The surface this antibody covers, on an NlpC/P60 domain-containing protein from Mycobacterium branderi, is a patchwork of short helices, loops and strands. It mixes aromatic and aliphatic side chains with charged groups and exposed backbone.

Target: MAAHAALSRQGAPYVWGAKGPNRFDCSGLTEWAWRQAGVQLGPDTYTQFRQGIPVPPGQIRAGDLIFPKYSFDGRGPGHVQLAISPTEVVHAPQSGDVVRVAPMPSSYVALRPVPLR

Starting Fv: VH: EVQLVESGGGVVQPGGSLRLSCAASGFDLGGYLISWIRQAPGKGLEWVSGIIGPGDITYYRDSVKGRFTISRDNSRKTLYLQMNSLRAEDTAVYYCARDDWGSDPQEESDYWGQGTTVTVSS VL: DIVMTQTPLSLPVTPGEPASISCRSNQDLSDDGGEDGLEWYLQKPGQSPRLLIYKATNRASGVPDRFSGSGAGTDFTLRISRVEAEDVGVYYCMQNLDFKDTFGQGTKVDIK

A model of the two together, with the target as the first chain:
Amino acid sequence: MAAHAALSRQGAPYVWGAKGPNRFDCSGLTEWAWRQAGVQLGPDTYTQFRQGIPVPPGQIRAGDLIFPKYSFDGRGPGHVQLAISPTEVVHAPQSGDVVRVAPMPSSYVALRPVPLR
Amino acid sequence: EVQLVESGGGVVQPGGSLRLSCAASGFDLGGYLISWIRQAPGKGLEWVSGIIGPGDITYYRDSVKGRFTISRDNSRKTLYLQMNSLRAEDTAVYYCARDDWGSDPQEESDYWGQGTTVTVSS
Amino acid sequence: DIVMTQTPLSLPVTPGEPASISCRSNQDLSDDGGEDGLEWYLQKPGQSPRLLIYKATNRASGVPDRFSGSGAGTDFTLRISRVEAEDVGVYYCMQNLDFKDTFGQGTKVDIK
Repeated sequence: MAAHAALSRQGAPYVWGAKGPNRFDCSGLTEWAWRQAGVQLGPDTYTQFRQGIPVPPGQIRAGDLIFPKYSFDGRGPGHVQLAISPTEVVHAPQSGDVVRVAPMPSSYVALRPVPLR
Repeated sequence: EVQLVESGGGVVQPGGSLRLSCAASGFDLGGYLISWIRQAPGKGLEWVSGIIGPGDITYYRDSVKGRFTISRDNSRKTLYLQMNSLRAEDTAVYYCARDDWGSDPQEESDYWGQGTTVTVSS
Repeated sequence: DIVMTQTPLSLPVTPGEPASISCRSNQDLSDDGGEDGLEWYLQKPGQSPRLLIYKATNRASGVPDRFSGSGAGTDFTLRISRVEAEDVGVYYCMQNLDFKDTFGQGTKVDIK
């Protein structure tokens, strides 16, 4: 399960461009976690924002991709997180930080990855 | 070189329908929040509807929900607003605009069309 | 729903003097990234609106430095340090904290 895989990486340093298993950026963590569940995600947040079906806020479950509203930069979301429950996410936040749990953002778009191939 | 050009406005009677189009060029329409914003004669700006993301996640102001439908065709780079059950209070200039959520400060400007006029009168 | 209230609604100005416009929200506009979901627009006569300020304090590309935004939370201010004749028009604040946007009523700035 992707959420359990991501949680196992808490404390791993944020490194831009990193895709695990010991260092991650935001989209690298989600990509790595979902690969443990047999699903290949795209390499960045913008590509991942095109992968999956929309999930309403009342239907969030572990593994859903969370794209916070504050991170949108004209091309789409600049950040991605992984839901662990309806109220919490795990993510690699930024340089100088580590993979950690955080509250679900107050405004976001959520997508559920669909197995492909 | 980003452009948004609205069309499809006109004069209709109450209860009538119109479909507005917004032709986009110079950017990937599917990657942005795009909105319809209107301005009644002599009045201020009013957000109407927005669309974002794959699978077309849509949002509406309450006064148009159920009557208006926003959609897009990313391959034709066109945004639409289907307006049904039109009322006199829907009379306005309708703009399409790319919503700015902290856009790159190096961009030339925000992107609004020039507007298309909808008049609902008997 | 988030309501944006601008004051004043009409602001006669003399060129060369400062001007300020207030925008108040009925809800906190702080976003989860540590900024505010608040923008300022200018609509000059006969034109489409143009973005001036985003995230409450950042000038958009091509906007002169006489324009500045300040405030946080529920209270925001647009300041023009020295008004020029070309600054005439209607100024709007707009919240985009969530995916449903809301504009203030507008402040008409005119030369005395």

Every structure and binding effect here is computed, not measured. Numbering runs sequentially along each chain. Antibody residues are marked VH or VL, and unmarked residues belong to the target.

At the start, which is our first working design, VH reaches Phe49, Arg50 and the loop from Phe72 to Gly76. VL covers Lys69, Tyr70 and the stretch from Pro105 to Val109.

## Variant 1: Both CDR3 loops

VH G102Y, VH S103G and VL N96Y appear to impair predicted binding severely. Originally, VH Gly102 has no stable contact, VH Ser103 grazes Asp73, and the VL Asn96 backbone hydrogen-bonds to Lys69. The variant has no reliable pose, so crowding by the two tyrosines is only a guess.

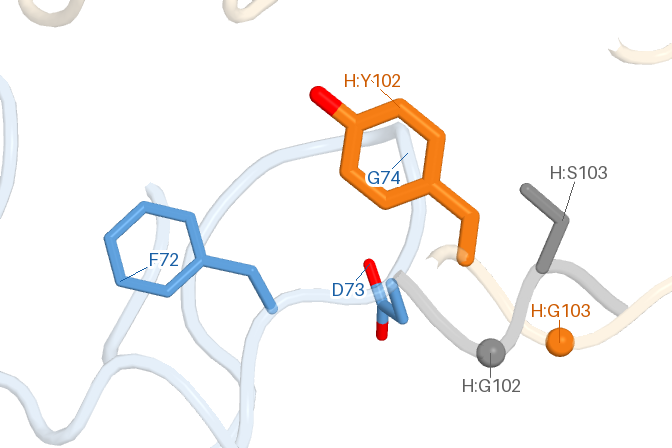
VH G102Y and S103G near Phe72, Asp73 and Gly74, with old side chains gray, new ones orange and target residues blue. Only one of the repeated predictions is pictured each time, with dashes for its possible hydrogen bonds; the text goes by what most predictions agree on, which may be fewer bonds.

## Variant 2: Both CDR1 loops

With VH G31E, VL D32R and VL G33Y, predicted binding goes down sharply. In the working design, VH Gly31 shares a backbone hydrogen bond with Gly76, and VL Gly33 brushes Tyr70. VL Asp32 rests against Tyr70 and Pro105 and hydrogen-bonds to Ser106. Reversing its charge while enlarging two glycines leaves no trustworthy pose to interpret.

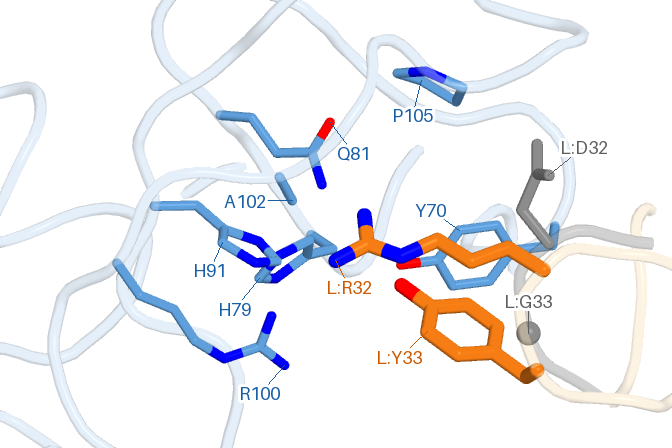
VL D32R and G33Y laid onto the earlier pose, near Tyr70 and Pro105.

## Variant 3: VL 32 and 99

Computationally, the binder carrying VL D32E and VL F99W binds comparably to the working design. The longer acid keeps the aspartate's contacts. Tryptophan keeps the phenylalanine's packing against Lys69, Tyr108 and Val109, adding Phe72 and a hydrogen bond to the Tyr108 backbone. VL Asp98 loses its bond to Ser107, perhaps offsetting those gains. Neither mutation is kept.

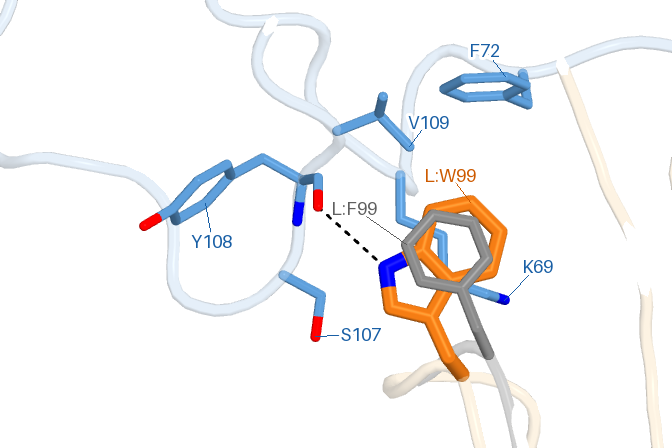
VL F99W among Lys69, Phe72, Ser107, Tyr108 and Val109.

## Variant 4: VH 57 and 103

VH I57T and VH S103D produce looser predicted binding than the working design. VH Ile57 packs against the target's Pro54 and Val109, which the smaller, more polar threonine hardly reaches. VH Asp103 gives up the serine's light touch on Asp73. Lost hydrophobic packing and repulsion between acids are both plausible costs.

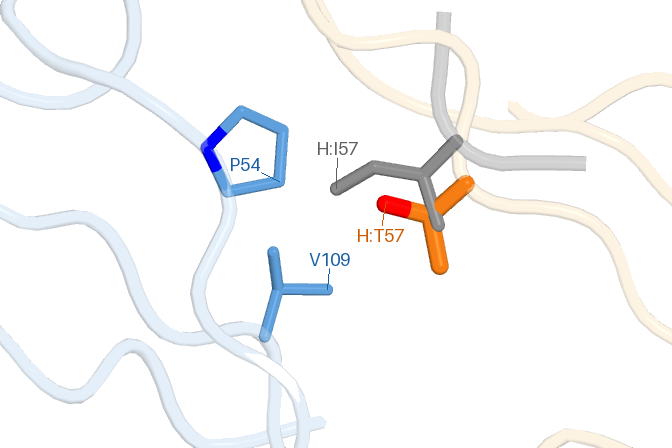
VH I57T beside the target's Pro54 and Val109.

## Variant 5: VH 55 and VL 32

VH G55Q and VL D32E appear to improve predicted binding. Where glycine had no lasting contact, VH Gln55 hydrogen-bonds to the Phe49 backbone and lies against the target's Pro54 and Leu111. VL Glu32 again reproduces the aspartate's contacts, and VL Phe99 gains Phe72. The glutamine looks the likelier contributor, though it is never tested alone. Both mutations enter the working design.

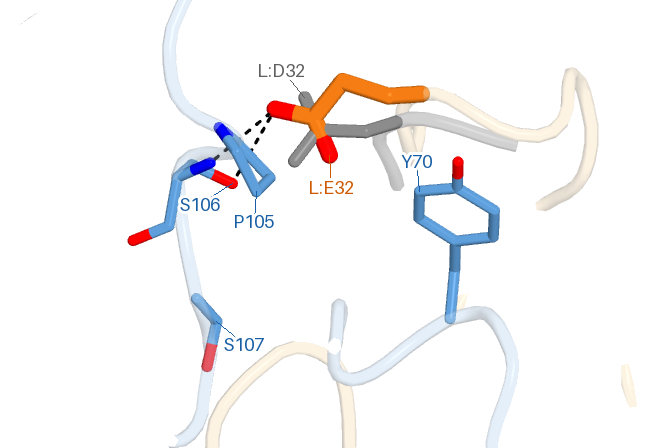
VL D32E beside Tyr70, Pro105, Ser106 and Ser107.

## Variant 6: Within CDR-H3

When VH G102E and VH D104P go in, predicted binding goes down. Neither position had a stable contact. VH Pro104 still has none, while VH Glu102 presses against Asp73, another acid. CDR-H1 also loses the VH Asp28 salt bridge to Arg50 and the VH Gly31 bond to Gly76, suggesting a disturbance that spreads between loops.

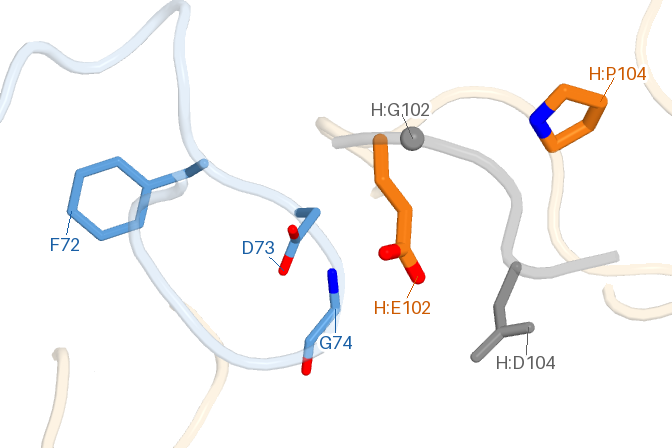
VH G102E and D104P near Phe72, Asp73 and Gly74.

## Variant 7: VH 57 and VL 99

In the calculations, the binder with VH I57F and VL F99D compares very unfavorably with the working design. VH Phe57 keeps the isoleucine's contacts and adds Leu111, though VH Gln55 loses its hydrogen bond. VL Asp99 trades packing against Lys69, Phe72, Tyr108 and Val109 for a hydrogen bond to Ser107. Replacing a ring with a charge in this largely nonpolar spot is probably costly.

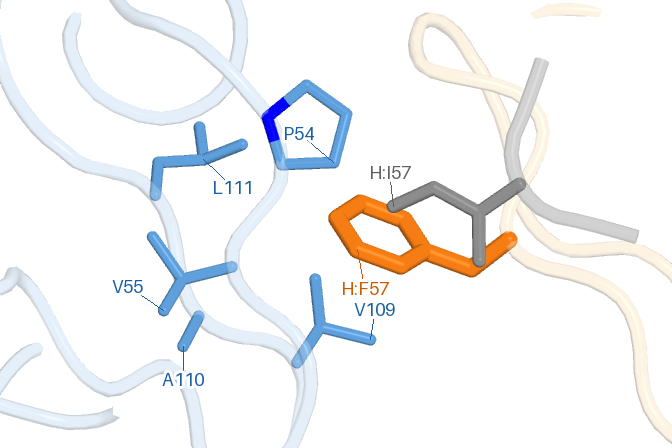
VH I57F near the target's Pro54, Val109 and Leu111.

## Variant 8: VH 53 and VL 32

Compared with the working design, VH G53E and VL E32N produce looser modelled binding. VH Glu53 only skims Phe49, as glycine did. VL Asn32 gives up the glutamate's bonds to Ser106 for new ones to Tyr70, Gln81 and the Pro103 backbone. These may not make up for the old ones, especially as the VH Asp28 salt bridge also disappears.

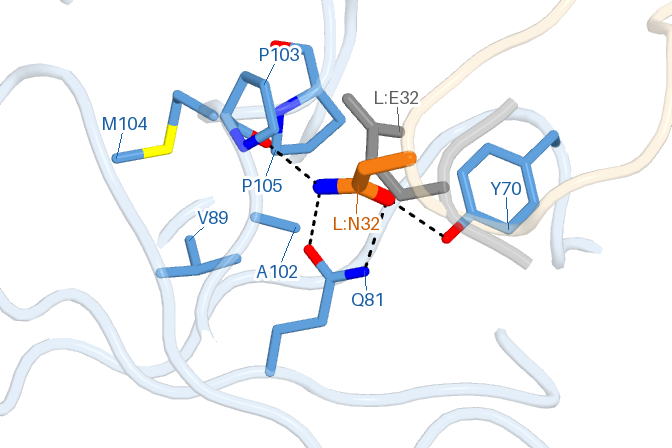
VL E32N near Tyr70, Gln81, Pro103 and Pro105, with the old binder laid onto the new pose.

## Variant 9: Three aspartates

VH D100E, VL D31Y and VL D98S appear to weaken predicted binding greatly. Local contacts explain little: VH 100 loses a faint touch on Gly74, VL 31 still leans on Tyr70, and VL 98 still grazes Lys69 and Ser107. The cost may lie elsewhere, since VH loses its contacts from VH Asp28 to Arg50, VH Gly31 to Gly76, and VH Ile52 to Phe49.

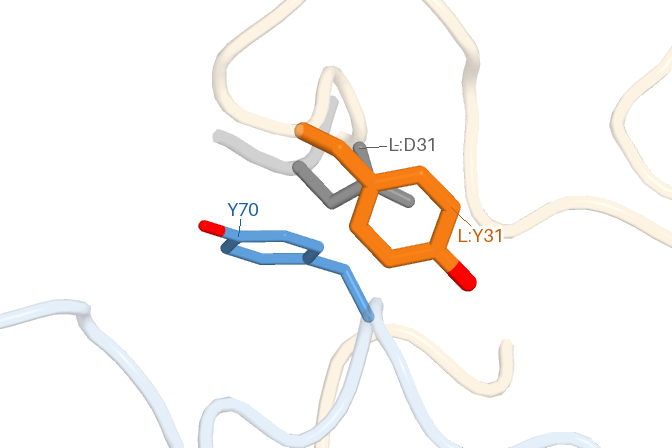
VL D31Y beside Tyr70.

## Variant 10: Position 31 in each chain

With VH G31T and VL D31N, predicted binding stays put. Threonine exchanges the glycine's backbone bond to Gly76 for glancing contacts around it, and asparagine sits against Tyr70 as aspartate did. Neither that bond nor the VL 31 charge seems essential. The working design is unchanged.

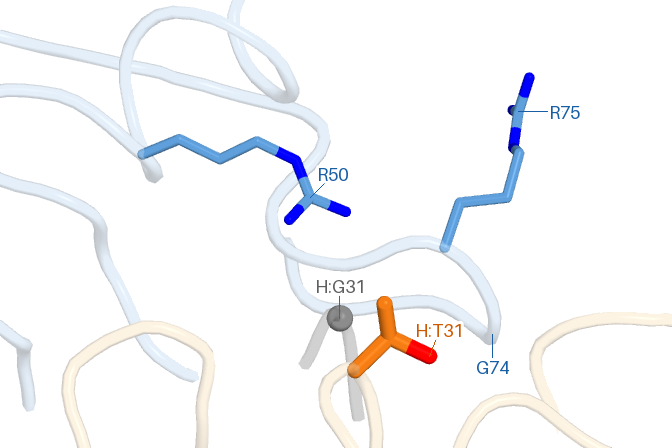
VH G31T near Arg50, Gly74 and Arg75.

## Variant 11: VH 52 and VL 96

Computationally, the binder carrying VH I52G and VL N96T fares far worse than the working design. VH Ile52 packs against Phe49 and Phe72, and glycine holds neither. VL Thr96 preserves the backbone bond to Lys69, while VH Trp101 loses Lys69 and Phe72. A gap beside the two phenylalanines is the most plausible explanation.

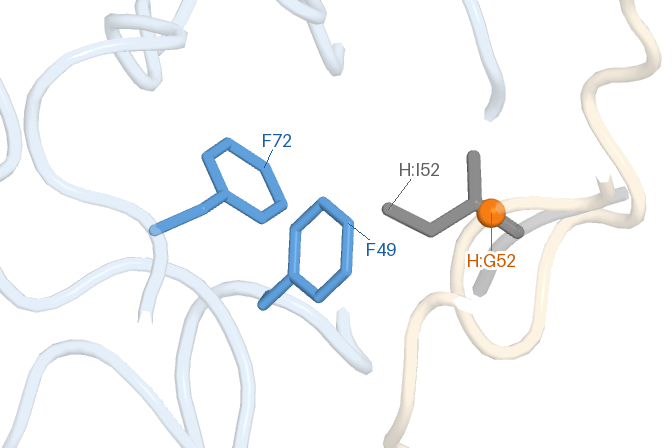
VH I52G beside Phe49 and Phe72.

## Variant 12: Two glycines and a phenylalanine

VH G31E, VH G53W and VL F99L produce much looser predicted binding. They alter the residue bonded to Gly76, put a bulky ring where glycine skimmed Phe49, and remove the ring lying against Phe72 and Tyr108. No dependable pose emerges, so the effects cannot be separated.

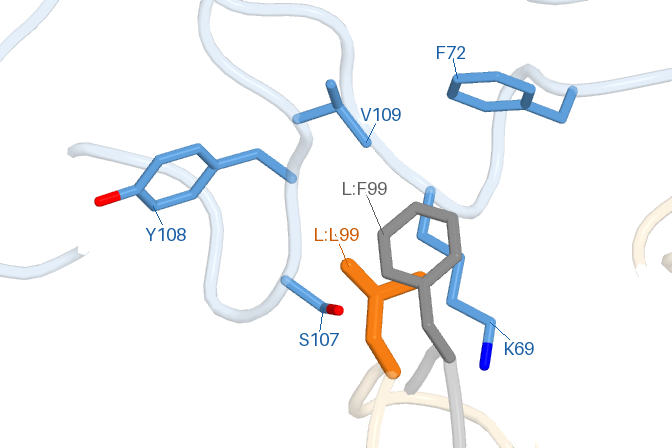
VL F99L with Lys69, Phe72, Ser107, Tyr108 and Val109.

## Variant 13: Three VL positions

VL E32K, D98N and F99Y appear to impair predicted binding badly. Lysine replaces the acid bonded to Ser106, asparagine removes a charge near Lys69, and tyrosine adds a hydroxyl to a well-packed ring. The new pose is too uncertain to read. As in variant 2, a positive charge at VL 32 is a suspect, but it again has company.

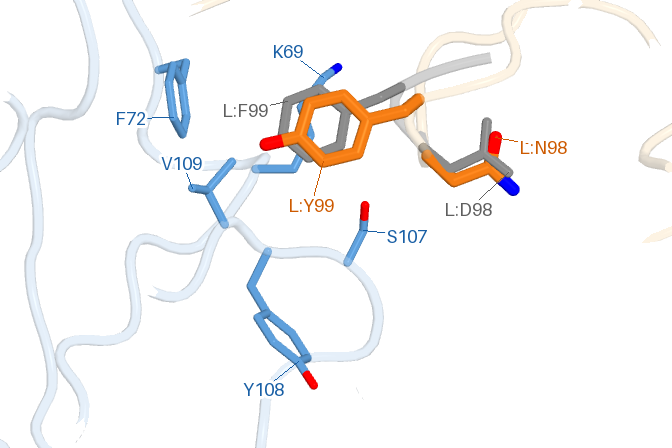
VL F99Y and D98N laid onto the earlier pose, near Lys69, Phe72, Ser107, Tyr108 and Val109.

## Variant 14: CDR-H1 and CDR-L3

With VH G30E, VL N96A and VL L97F, predicted binding goes up. VH Glu30, replacing a glycine with no stable contact, gives Arg50 a second salt bridge. VL Phe97 settles against Ser106, where leucine only brushed Lys69 and Ser107. VL Ala96 keeps the bond to Lys69, which needs only backbone.

Together, the gains seem to outweigh losing the VH Gly31 bond and the packing of VH Trp101. All three mutations join the working design.

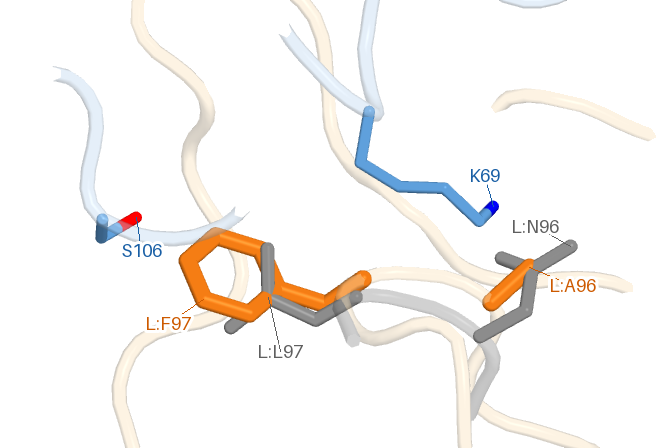
VL L97F and N96A near Lys69 and Ser106.

## Variant 15: VH 32 and VL 101

The binder carrying VH Y32D and VL D101Y is computed to bind favorably compared with the working design. VH Tyr32 lay against Gly74 and Arg75. The compact aspartate nestles against Phe72, Gly74 and Gly76 and hydrogen-bonds to the backbone of Asp73 and Gly74, despite the like charge on Asp73. VH Arg98 and VH Trp101 also gain bonds to this loop's backbone.

VL Tyr101 packs against and hydrogen-bonds to Lys69, where aspartate had no stable contact. Either site could account for the gain, and both mutations are kept.

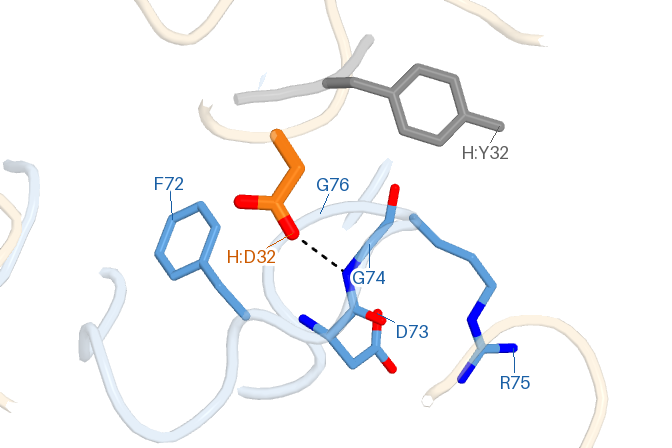
VH Y32D against the loop from Phe72 to Gly76.

## The resulting design

Variant 15 is the best overall, with a confidently modelled interface and much stronger predicted binding than the start. It carries VH G30E, Y32D and G55Q, plus VL D32E, N96A, L97F and D101Y.

Final Fv: VH: EVQLVESGGGVVQPGGSLRLSCAASGFDLEGDLISWIRQAPGKGLEWVSGIIGPQDITYYRDSVKGRFTISRDNSRKTLYLQMNSLRAEDTAVYYCARDDWGSDPQEESDYWGQGTTVTVSS VL: DIVMTQTPLSLPVTPGEPASISCRSNQDLSDEGGEDGLEWYLQKPGQSPRLLIYKATNRASGVPDRFSGSGAGTDFTLRISRVEAEDVGVYYCMQAFDFKYTFGQGTKVDIK

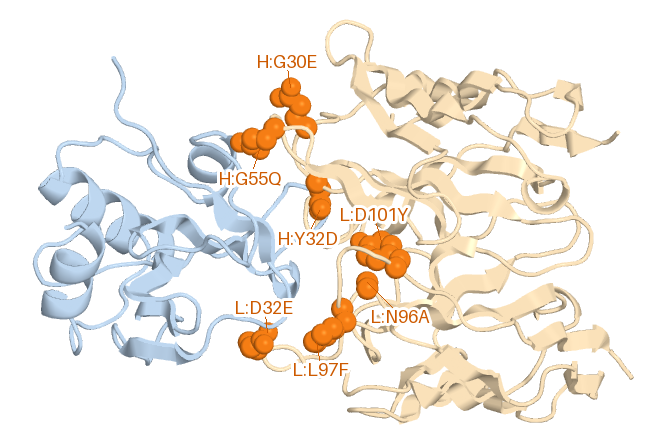
The final complex, with the target pale blue, the binder pale orange and side chains that differ from the start as orange spheres.

## What this target wants

Because mutations always come in groups, each preference is an inference. The predictions favor hydrophobic side chains at the core: isoleucine at VH 52 against Phe49 and Phe72, isoleucine at VH 57 against the target's Pro54 and Val109, and phenylalanine or tryptophan at VL 99 against Tyr108 and its neighbors.

Around that core, they favor acids at VH 28 and 30 for Arg50, and an acid at VL 32 for Ser106. Exposed target backbone suits aspartate at VH 32 and glutamine at VH 55. Phenylalanine at VL 97 covers Ser106, and tyrosine at VL 101 meets Lys69, while alanine suffices at VL 96.

They disfavor variants that shrink the core side chains, put a positive charge at VL 32, enlarge the glycines at VH 53 or 102, or lose the salt bridge to Arg50.